The target here is a type II haloacid dehalogenase from a Gemmatimonadota bacterium, a member of an enzyme family that removes halogens from small organic acids. The chain used may be just one domain of the protein.

Target sequence: MSGPLAPDPEAADFSEVELLSFDCYGTLIDWETGILEALSDLFRRHGRDRPPAEALLARYAAHESAAEHGPWVPYREVLARVGEGLAADHDLGLAPGDRDFLAESLPDWPPFADTVPSLRALAARFRLAVVSNVDEALFARTQASLGVDFDFVITAEATRSYKPDRAIFDEASRRFALARARHLHCAQSLWHDVAPARAAGWRTVWVDRRGGRSGGATPDSDARPERRVGSLAELARALGVTP

The binder is a small helical protein of 76 residues.

Starting binder sequence: MRTAEELIEIMAENGEPDSRIEDVIELLEWLRDEQNPEDIEAFSNLGLPEEEFEEYTAEDYEKLAKEFKKALEERR

Co-folded model of the target and the binder:
């Protein structure tokens, strides 16, 4: 295929980019570390050995997926259902006051080591946005640890639907009001972000925090990002910025 | 049933570094002791096909864990 149907020649050229949008949990925030620490505390409080990390993360992903199916619930409720499911998997009695333990831990989920310095460097050259499967109030607490302001924060709560559903990307497009050449979406998940972002007409960079490994909670995807980077520090360098 | 070396090759083909061998050992010993069949799905996060483990007994898990420990020791 050539001529007017050829791939966008700007696939490797980011010179017109003005806005960077980011997925948060898994891209900016090391959610696996945060979740595992919250679960370690839960098991310790019940006098139980914690299951292996990969067993817990696989069950976490399954409970999260189940909680996101059906009528809309906010992410705080998704996390409550995940916590209840994990406790039930291991015959732990979860007191009513502990129902929110995952949501209460979310502000403590740490950024990746390169996140804050890279975002700071990028903020000097670009406008920044977040497009994330989260509630606005929960994200506001995470933002304190990221050390930068965002021009736009677009959440699943705003559209009452979760990625990979198109609604959040369509709302973000409306809010950004930018030509495709001026916007770049940066995310770890091929399934939740790269594929639906491309379907929405966005340019994408895959921030491959897992180093090319398959598996986890993410379904297979044939998404084709314009660039793969291994970290936000690498992304900053690819955009001509020193983190 | 595949050997630890065959499974490690599968892990490498799926992009998992040798440092994940310790995680596989931990999961195998957990399954040996807890016998929770839902937990075999975690092998996919380690680049291994979960169906490999569907018929494993506690004895099978222990034998394989010992093979993985030997393989880890040889790699230093």
């Amino acid at each position: 295929m050539s001529g007017p149907l050829a791939p966008d020649p700007e696939a490797a050229d980011f010179s017109e980019v003005e806005l960077l949008s980011f997925d948060c949990y898994g891209t900016l925030i090391d959610w696996e570390t945060g979740i595992l620490e919250a679960l370690s505390d839960l098991f310790r409080r019940h006098g139980r050995d914690r299951p292996p990390a990969e067993a817990l993360l696989a069950r976490y992903a399954a409970h999260e997926s189940a909680a996101e199916h059906g009528p809309w619930v906010p992410y705080r409720e998704v996390l409550a259902r995940v916590g209840e499911g994990l406790a039930a998997d291991h015959d732990l009695g979860l007191a009513p006051g502990d129902r929110d333990f995952l949501a209460e831990s979310l502000p403590d989920w740490p950024p990746f080591a390169d996140t804050v310095p890279s975002l700071r460097a990028l903020a000097a050259r670009f406008r920044l946005a977040v497009v994330s499967n989260v509630d606005e109030a929960l994200f506001a607490r995470t933002q304190a640890s990221l050390g930068v302001d965002f021009d736009f924060v677009i959440t699943a709560e705003a559209t009452r639907s979760y990625k990979p559903d198109r609604a959040i990307f369509d709302e973000a497009s409306r809010r950004f009001a930018l030509a495709r050449a001026r916007h770049l979406h940066c995310a770890q998940s091929l399934w939740h972000d790269v594929a639906p972002a491309r379907a929405a007409g966005w340019r994408t960079v895959w921030v491959d925090r897992r180093g090319g490994r398959s598996g986890g909670a993410t379904p297979d995807s044939d998404a084709r990002p314009e660039r793969r980077v291994g970290s936000l520090a690498e992304l900053a360098r690819a955009l001509g910025v020193t983190p | 049933m595949r050997t630890a070396e065959e499974l490690i090759e599968i892990m490498a083909e799926n992009g998992e570094p040798d440092s994940r061998i310790e995680d596989v050992i931990e999961l195998l010993e957990w399954l040996r002791d807890e016998q929770n069949p839902e937990d075999i799905e975690a092998f996919s996060n380690l680049g291994l096909p979960e169906e490999e483990f569907e018929e494993y007994t506690a004895e099978d898990y222990e034998k394989l864990a010992k093979e993985f420990k030997k393989a880890l020791e040889e790699r230093r």

The starting design lays two of its helices against the target. From helix 2, Trp30 and Glu26 rest on a proline pair, the target's Pro51 and Pro52, while Arg20 forms a salt bridge with the target's Glu54. From helix 3, Asp39, Ala42, Asn45 and Leu46 line up along the target helix that carries Glu54 and Ala55, and Glu41 pairs with the target's Arg59. At the edge, the binder's Glu16 lies against Arg213 in a target loop. The surface is mixed: acids at Glu32, Glu54 and Asp89, and arginines at 59, 210 and 213.

Every structure and every verdict below comes from a computer model's own scoring of the interface, not from an experiment. Whether any of these designs really binds is unknown.

When comparing with the starting design, does the version with Leu27→Val and Trp30→Ile have improved predicted binding? Both residues are on helix 2. Leu27 only grazes the target's Pro52 and Ala55, while Trp30 covers Pro51 and Pro52. No, predicted binding declines sharply, and the starting design stays the current lead. The model no longer settles on a firm placement, so there are no new contacts to read. Both replacements are smaller, and losing the broad aromatic face over the prolines probably hurts, though the pair can't be separated.

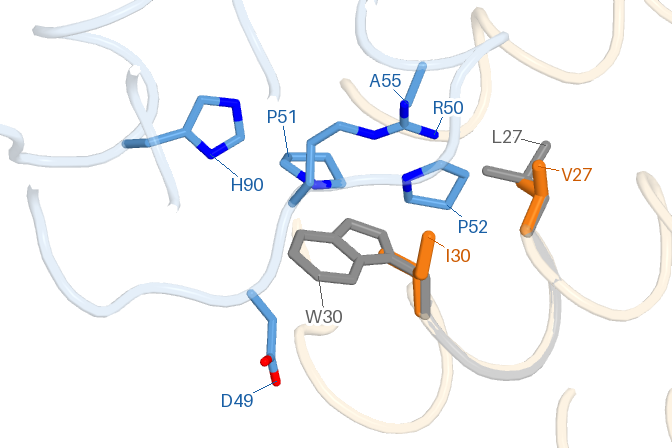
Trp30→Ile and Leu27→Val laid onto the earlier design's pose, with the old side chains in gray, the new ones in orange and target residues including Pro51, Pro52 and Ala55 in blue. Each close-up shows one of several predicted models, with close polar atoms joined by dashes; the description keeps to bonds found in a majority of the models.

Does predicted binding survive Glu16→Asn plus Glu26→Asp intact? In the lead, Glu16 sits in a loop against the target's Arg213, and Glu26 on helix 2 rests on Pro52. No, it weakens. The variant's placement is uncertain, so any reason is tentative: asparagine gives up a negative charge beside an arginine, and aspartate is shorter than glutamate. Either change, or both, could be responsible.

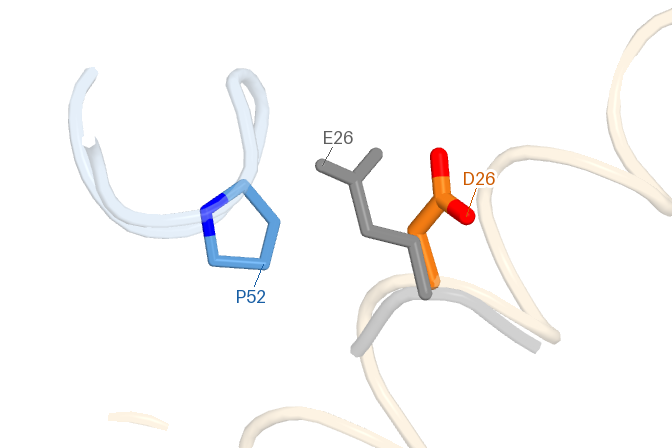
Glu26→Asp beside the target's Pro52.

Does Ala42→Gln leave the binder's predicted affinity intact? Ala42 is on helix 3, tucked against the target's Glu54 and Ala55. No, modelled affinity drops a long way, and the model finds no pose it trusts. Glutamine is much bulkier than alanine, and the likely problem is that this close helix contact has no room for it.

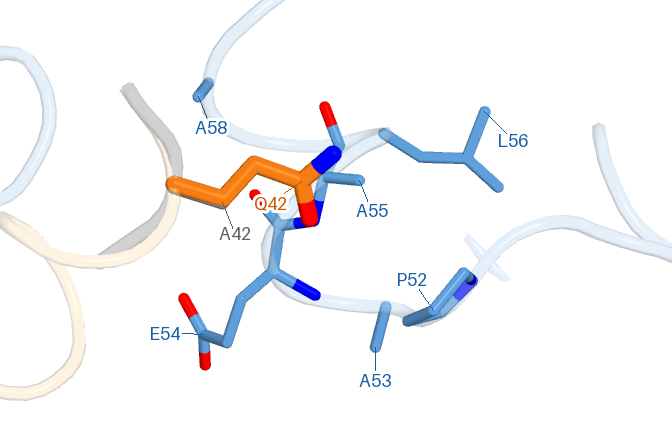
Ala42→Gln laid onto the earlier design's pose, near the target's Glu54, Ala55 and Ala58.

Should the design with Glu16→Lys and Ala42→Pro be considered a downgrade from the current lead? The old residues are the same glutamate facing Arg213 and the same small alanine against Glu54 and Ala55. Yes, a large downgrade by prediction, again without a dependable pose. Lysine would put a positive charge near Arg213, and proline tends to disrupt a helix, so both are plausible culprits and the design cannot tell them apart.

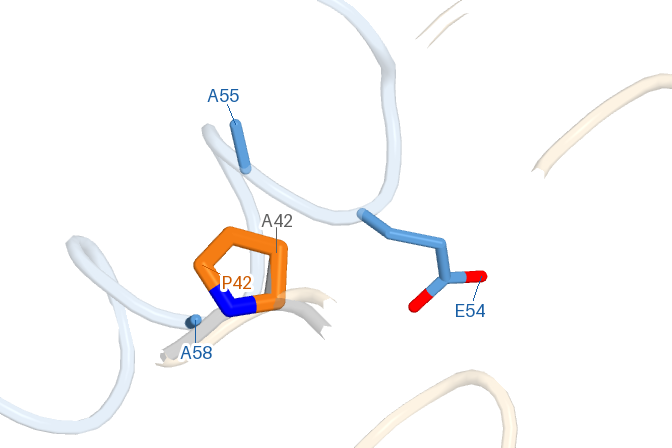
Ala42→Pro laid onto the earlier design's pose, near the target's Glu54, Ala55 and Ala58.

Is predicted binding improved by Leu46→Lys? Leu46, near the end of helix 3, lies against the target's Glu54. No, it declines strongly, and the binder's position becomes unclear. Lysine's charge should suit a neighboring glutamate, so charge alone would not predict this. The loss suggests that the leucine matters for its greasy character.

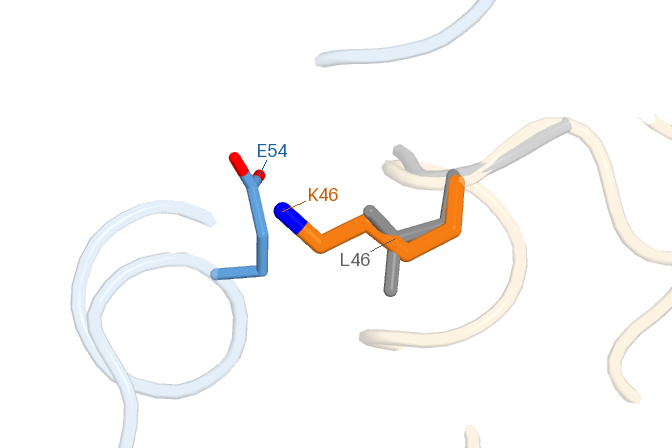
Leu46→Lys laid onto the earlier design's pose, beside the target's Glu54.

Does predicted binding come through Glu26→Lys and Leu46→Phe intact? Glu26 touches the target's Pro52, and Leu46 touches Glu54. No, it weakens severely, with no reliable placement. Phenylalanine is still hydrophobic, so lost greasiness cannot be the explanation at 46. Its larger size may be a poor fit, but the charge reversal at 26 could equally be to blame.

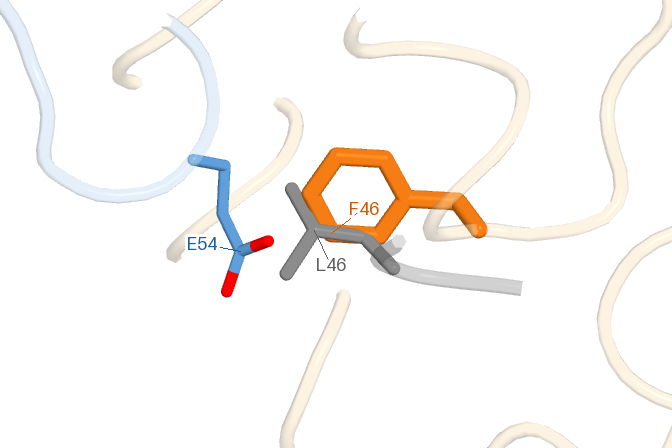
Leu46→Phe beside the target's Glu54.

Does Glu38→Arg leave the predicted affinity as it was? Glu38 is on helix 3 and makes no steady contact with the target. No, predicted affinity increases, and this design becomes the current lead. The new Arg38 forms a salt bridge with the target's Asp89, hydrogen-bonds to that residue's backbone, and lies along Arg59. The likely gain is the pairing with Asp89, which seems to outweigh having Arg59's like charge nearby.

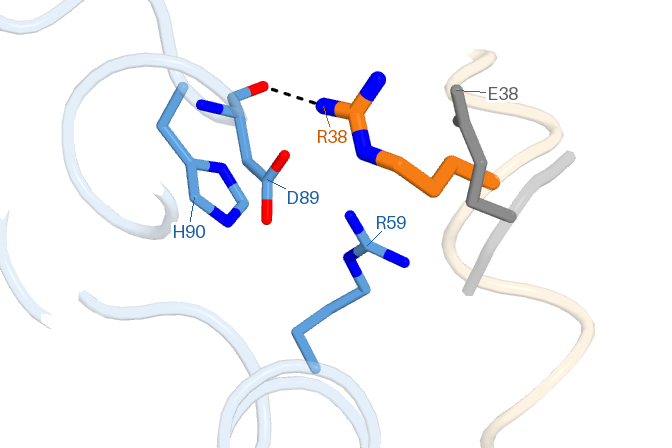
Glu38→Arg near the target's Arg59, Asp89 and His90.

With Arg38 in place, is the Asp39→Arg variant a downgrade from the current lead? Asp39 is the next residue along helix 3 and sits against the target's Ala55. Yes, a downgrade in the model's view. Arg39 does find partners, with hydrogen bonds to His90 and to the backbone of Asp89, and Trp30 shifts from Arg50 toward Ala55 and His90. One plausible reason for the loss is charge crowding: this is a second arginine near the target's Arg59, in a region Arg38 already serves.

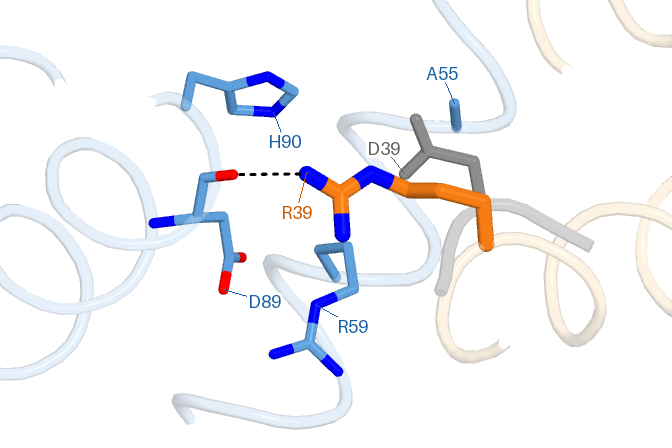
Asp39→Arg near the target's Ala55, Arg59, Asp89 and His90.

Does Asn45→Arg improve predicted binding over the lead? Asn45, on helix 3, hydrogen-bonds to the target's Glu54 and rests against it. Yes, predicted binding improves, and the mutation is carried forward. Arg45 forms salt bridges with both Glu32 and Glu54 and reaches Leu57 and Ala58, though it also comes near Arg210. Trading a neutral side chain for a positive one between two acids is the likely benefit.

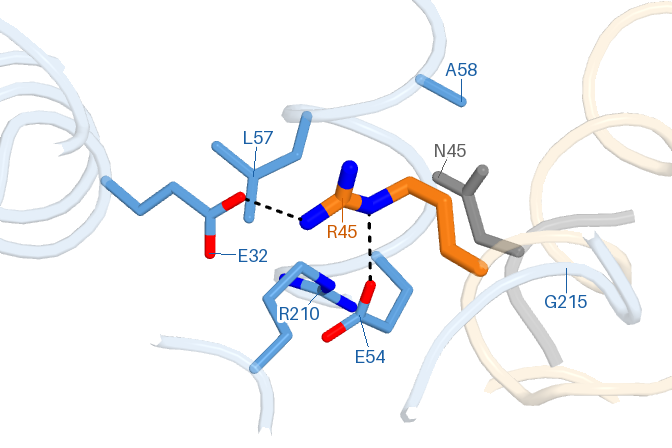
Asn45→Arg near the target's Glu32, Glu54, Leu57, Ala58, Arg210 and Gly215.

Does predicted binding survive Arg76→Gln intact? Arg76 is the binder's last residue and has no steady contact with the target. Yes, intact: the model sees no real difference, and the lead stays as it was. Gln76 touches nothing on the target either, which fits the flat result.

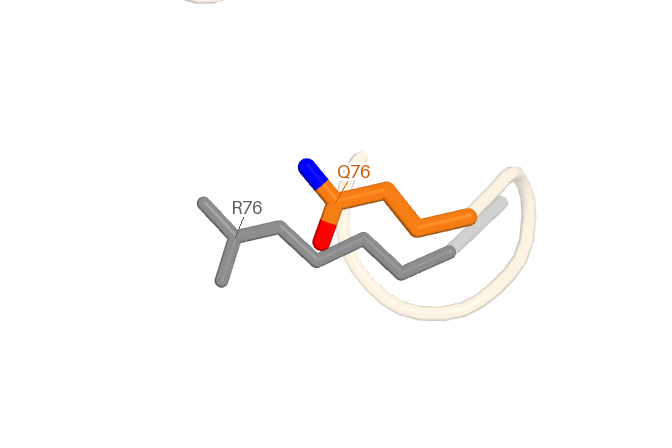
Arg76→Gln at the end of the binder, with no target residue close by.

Does Leu7→Phe leave predicted affinity intact? Leu7 is on helix 1, away from the target. Yes, affinity is about the same, and the lead is unchanged. Phe7 makes no steady target contact, so the larger aromatic ring has nothing on the target to work with.

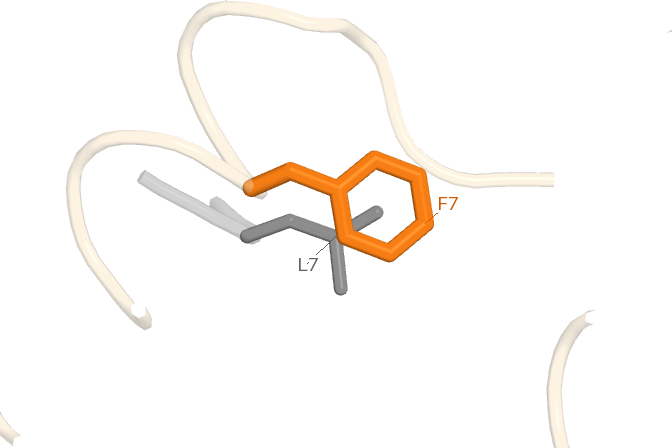
Leu7→Phe on helix 1, with no target residue close by.

Should Lys63→Arg be considered a downgrade? Lys63 is on helix 5, also clear of the interface. No, it is essentially a lateral move by prediction, and it is not carried forward. The positive charge is kept, and neither side chain meets the target.

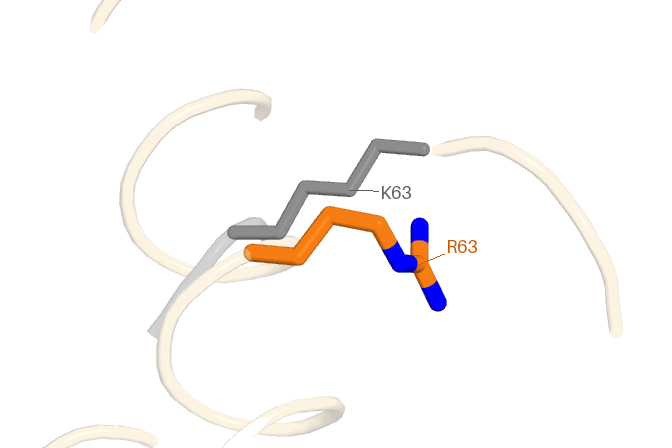
Lys63→Arg on helix 5, with no target residue close by.

Back at the interface, is predicted binding better with Arg45→Glu? In the lead, Arg45 bridges the target's Glu32 and Glu54 and covers Leu57 and Ala58. No, it declines sharply. Glu45 does gain a salt bridge with Arg210 and a hydrogen bond to the backbone of Gly216, and Glu16 picks up a salt bridge with Arg213. Even so, both acid pairings are gone and a negative charge now lies against Glu54, which probably costs more than the new contacts return.

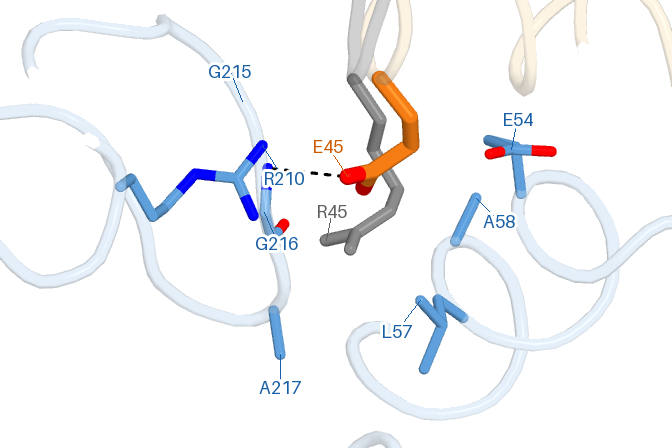
Arg45→Glu near the target's Glu54, Leu57, Ala58, Arg210 and Gly216.

Does predicted binding hold up when Leu7→Phe is combined with Glu41→Ala? Leu7 has no target contact, while Glu41 on helix 3 touches the target's Ala58 and forms a salt bridge with Arg59. Yes, and it improves, so both mutations join the current lead. Phe7 still makes no contact, and Ala41 only brushes Ala58. Since Leu7→Phe was neutral alone on the same lead, the gain probably depends on Glu41→Ala. The contacts don't explain it, because a salt bridge has been lost; perhaps the smaller side chain simply fits better.

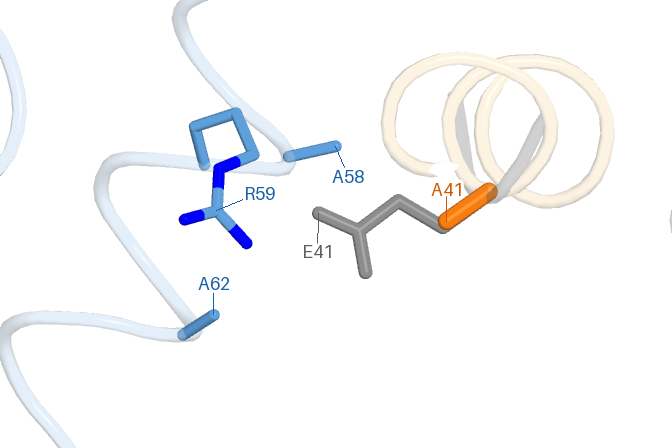
Glu41→Ala near the target's Ala58, Arg59 and Ala62.

Do Pro17→Leu and Gly47→Ile leave the predicted affinity intact? Both are loop residues at the rim: Pro17 just reaches the target's Arg213, and Gly47 just reaches Ser214. No, affinity drops heavily, and the modelled pose loses its certainty. Isoleucine is far larger than glycine and may crowd the loop, but Pro17→Leu came with it, so the blame stays shared.

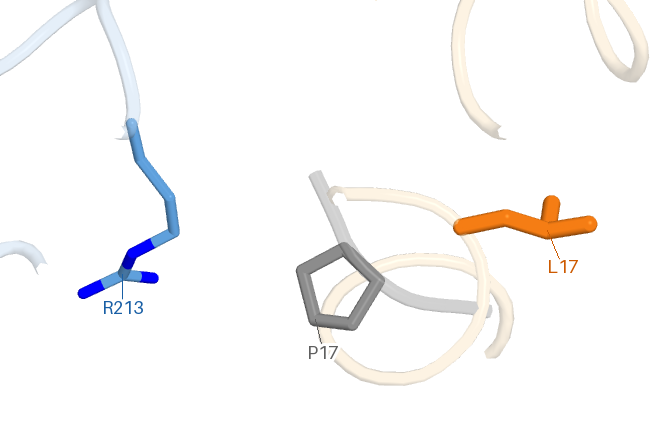
Pro17→Leu laid onto the earlier design's pose, near the target's Arg213.

Is the design with Glu62→Asp and Lys63→Arg a downgrade from the lead? Both residues are on helix 5, with no steady target contact. No, the prediction is a sideways step. Each mutation keeps its charge, and neither new side chain reaches the target.

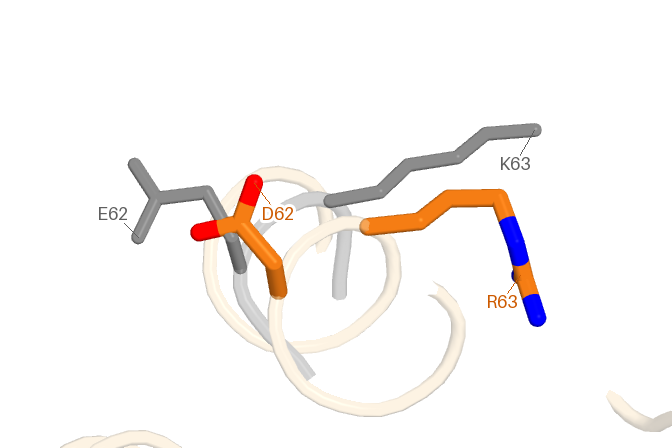
Glu62→Asp and Lys63→Arg on helix 5, with no target residue close by.

Does pairing Glu62→Asp with Arg76→Gln improve predicted binding? Neither original residue touches the target. No, binding is on a par with the lead. The replacements remain out of contact too, so there is little at the interface to change.

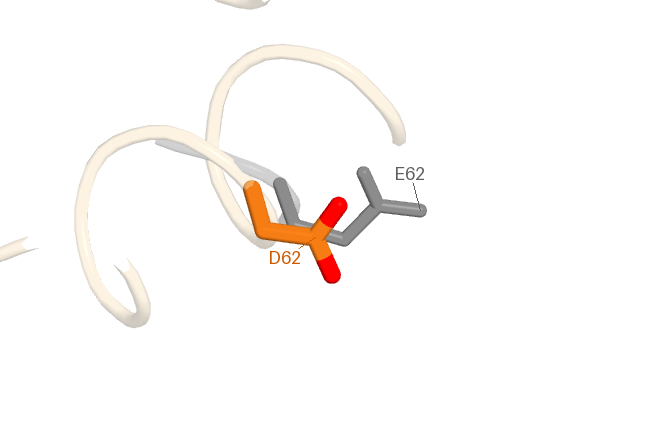
Glu62→Asp on helix 5, with no target residue close by.

Does predicted binding survive Pro37→Lys together with Lys63→Arg? Pro37 is at the start of helix 3, near the interface but without a steady contact, and Lys63 is remote. Yes, it is intact, with no meaningful change, and the lead stands. Lys37 finds no steady partner on the target, which is consistent with a neutral result.

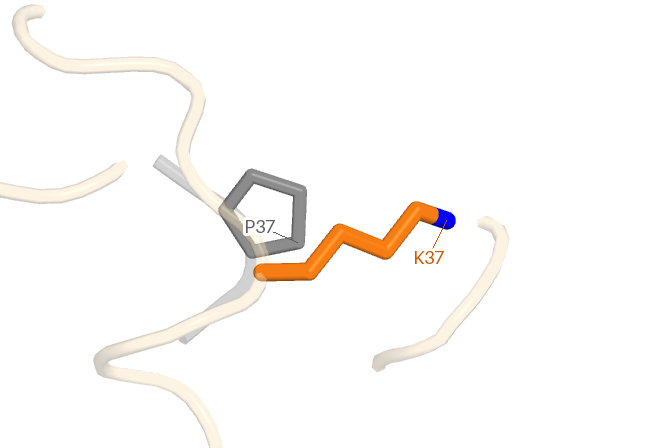
Pro37→Lys on helix 3, with no target residue close by.

The best design overall is therefore the one carrying Leu7→Phe, Glu38→Arg, Glu41→Ala and Asn45→Arg, and it is predicted to be far better than the start.

Final binder sequence: MRTAEEFIEIMAENGEPDSRIEDVIELLEWLRDEQNPRDIAAFSRLGLPEEEFEEYTAEDYEKLAKEFKKALEERR

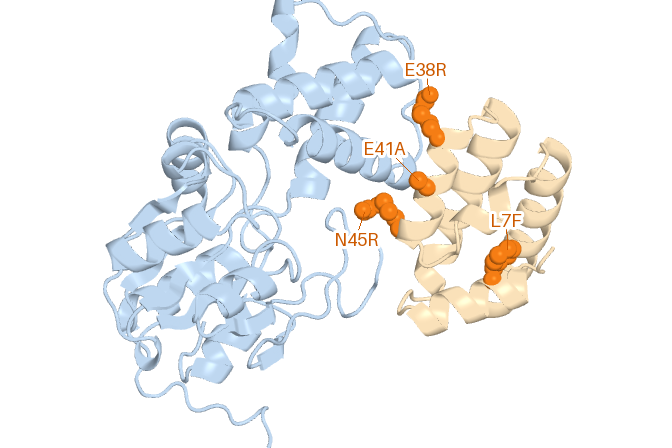
The whole final complex, with the target in pale blue, the binder in pale orange and the side chains that differ from the start as orange spheres.

What does this target want from a binder? The predictions favor a helix 3 with positive charge facing the target's acids. Position 45 is the clearest case: arginine beats asparagine, and glutamate is much worse. Position 38 also favors arginine, which can pair with Asp89. That is not a license for arginine everywhere, since it is predicted to hurt at 39, where aspartate is the better choice.

Between those charges, the helix needs a close fit. Position 42 favors alanine; glutamine alone is strongly disfavored, and proline fared badly alongside another mutation. Position 46 favors leucine over lysine, with phenylalanine doubtful. At 41, alanine appears preferable to glutamate, though that rests on a paired design.

On helix 2, the evidence favors keeping Trp30 over the prolines, with Leu27 beside it. Glu16 and Glu26 also look worth keeping, as do Pro17 and Gly47 at the rim, but all of these were tested only in combinations. Positions 7, 63 and 76 tolerate the single mutations tried, and 37 and 62 look similarly tolerant in pairs. Changes that never reach the target offer little predicted gain in binding.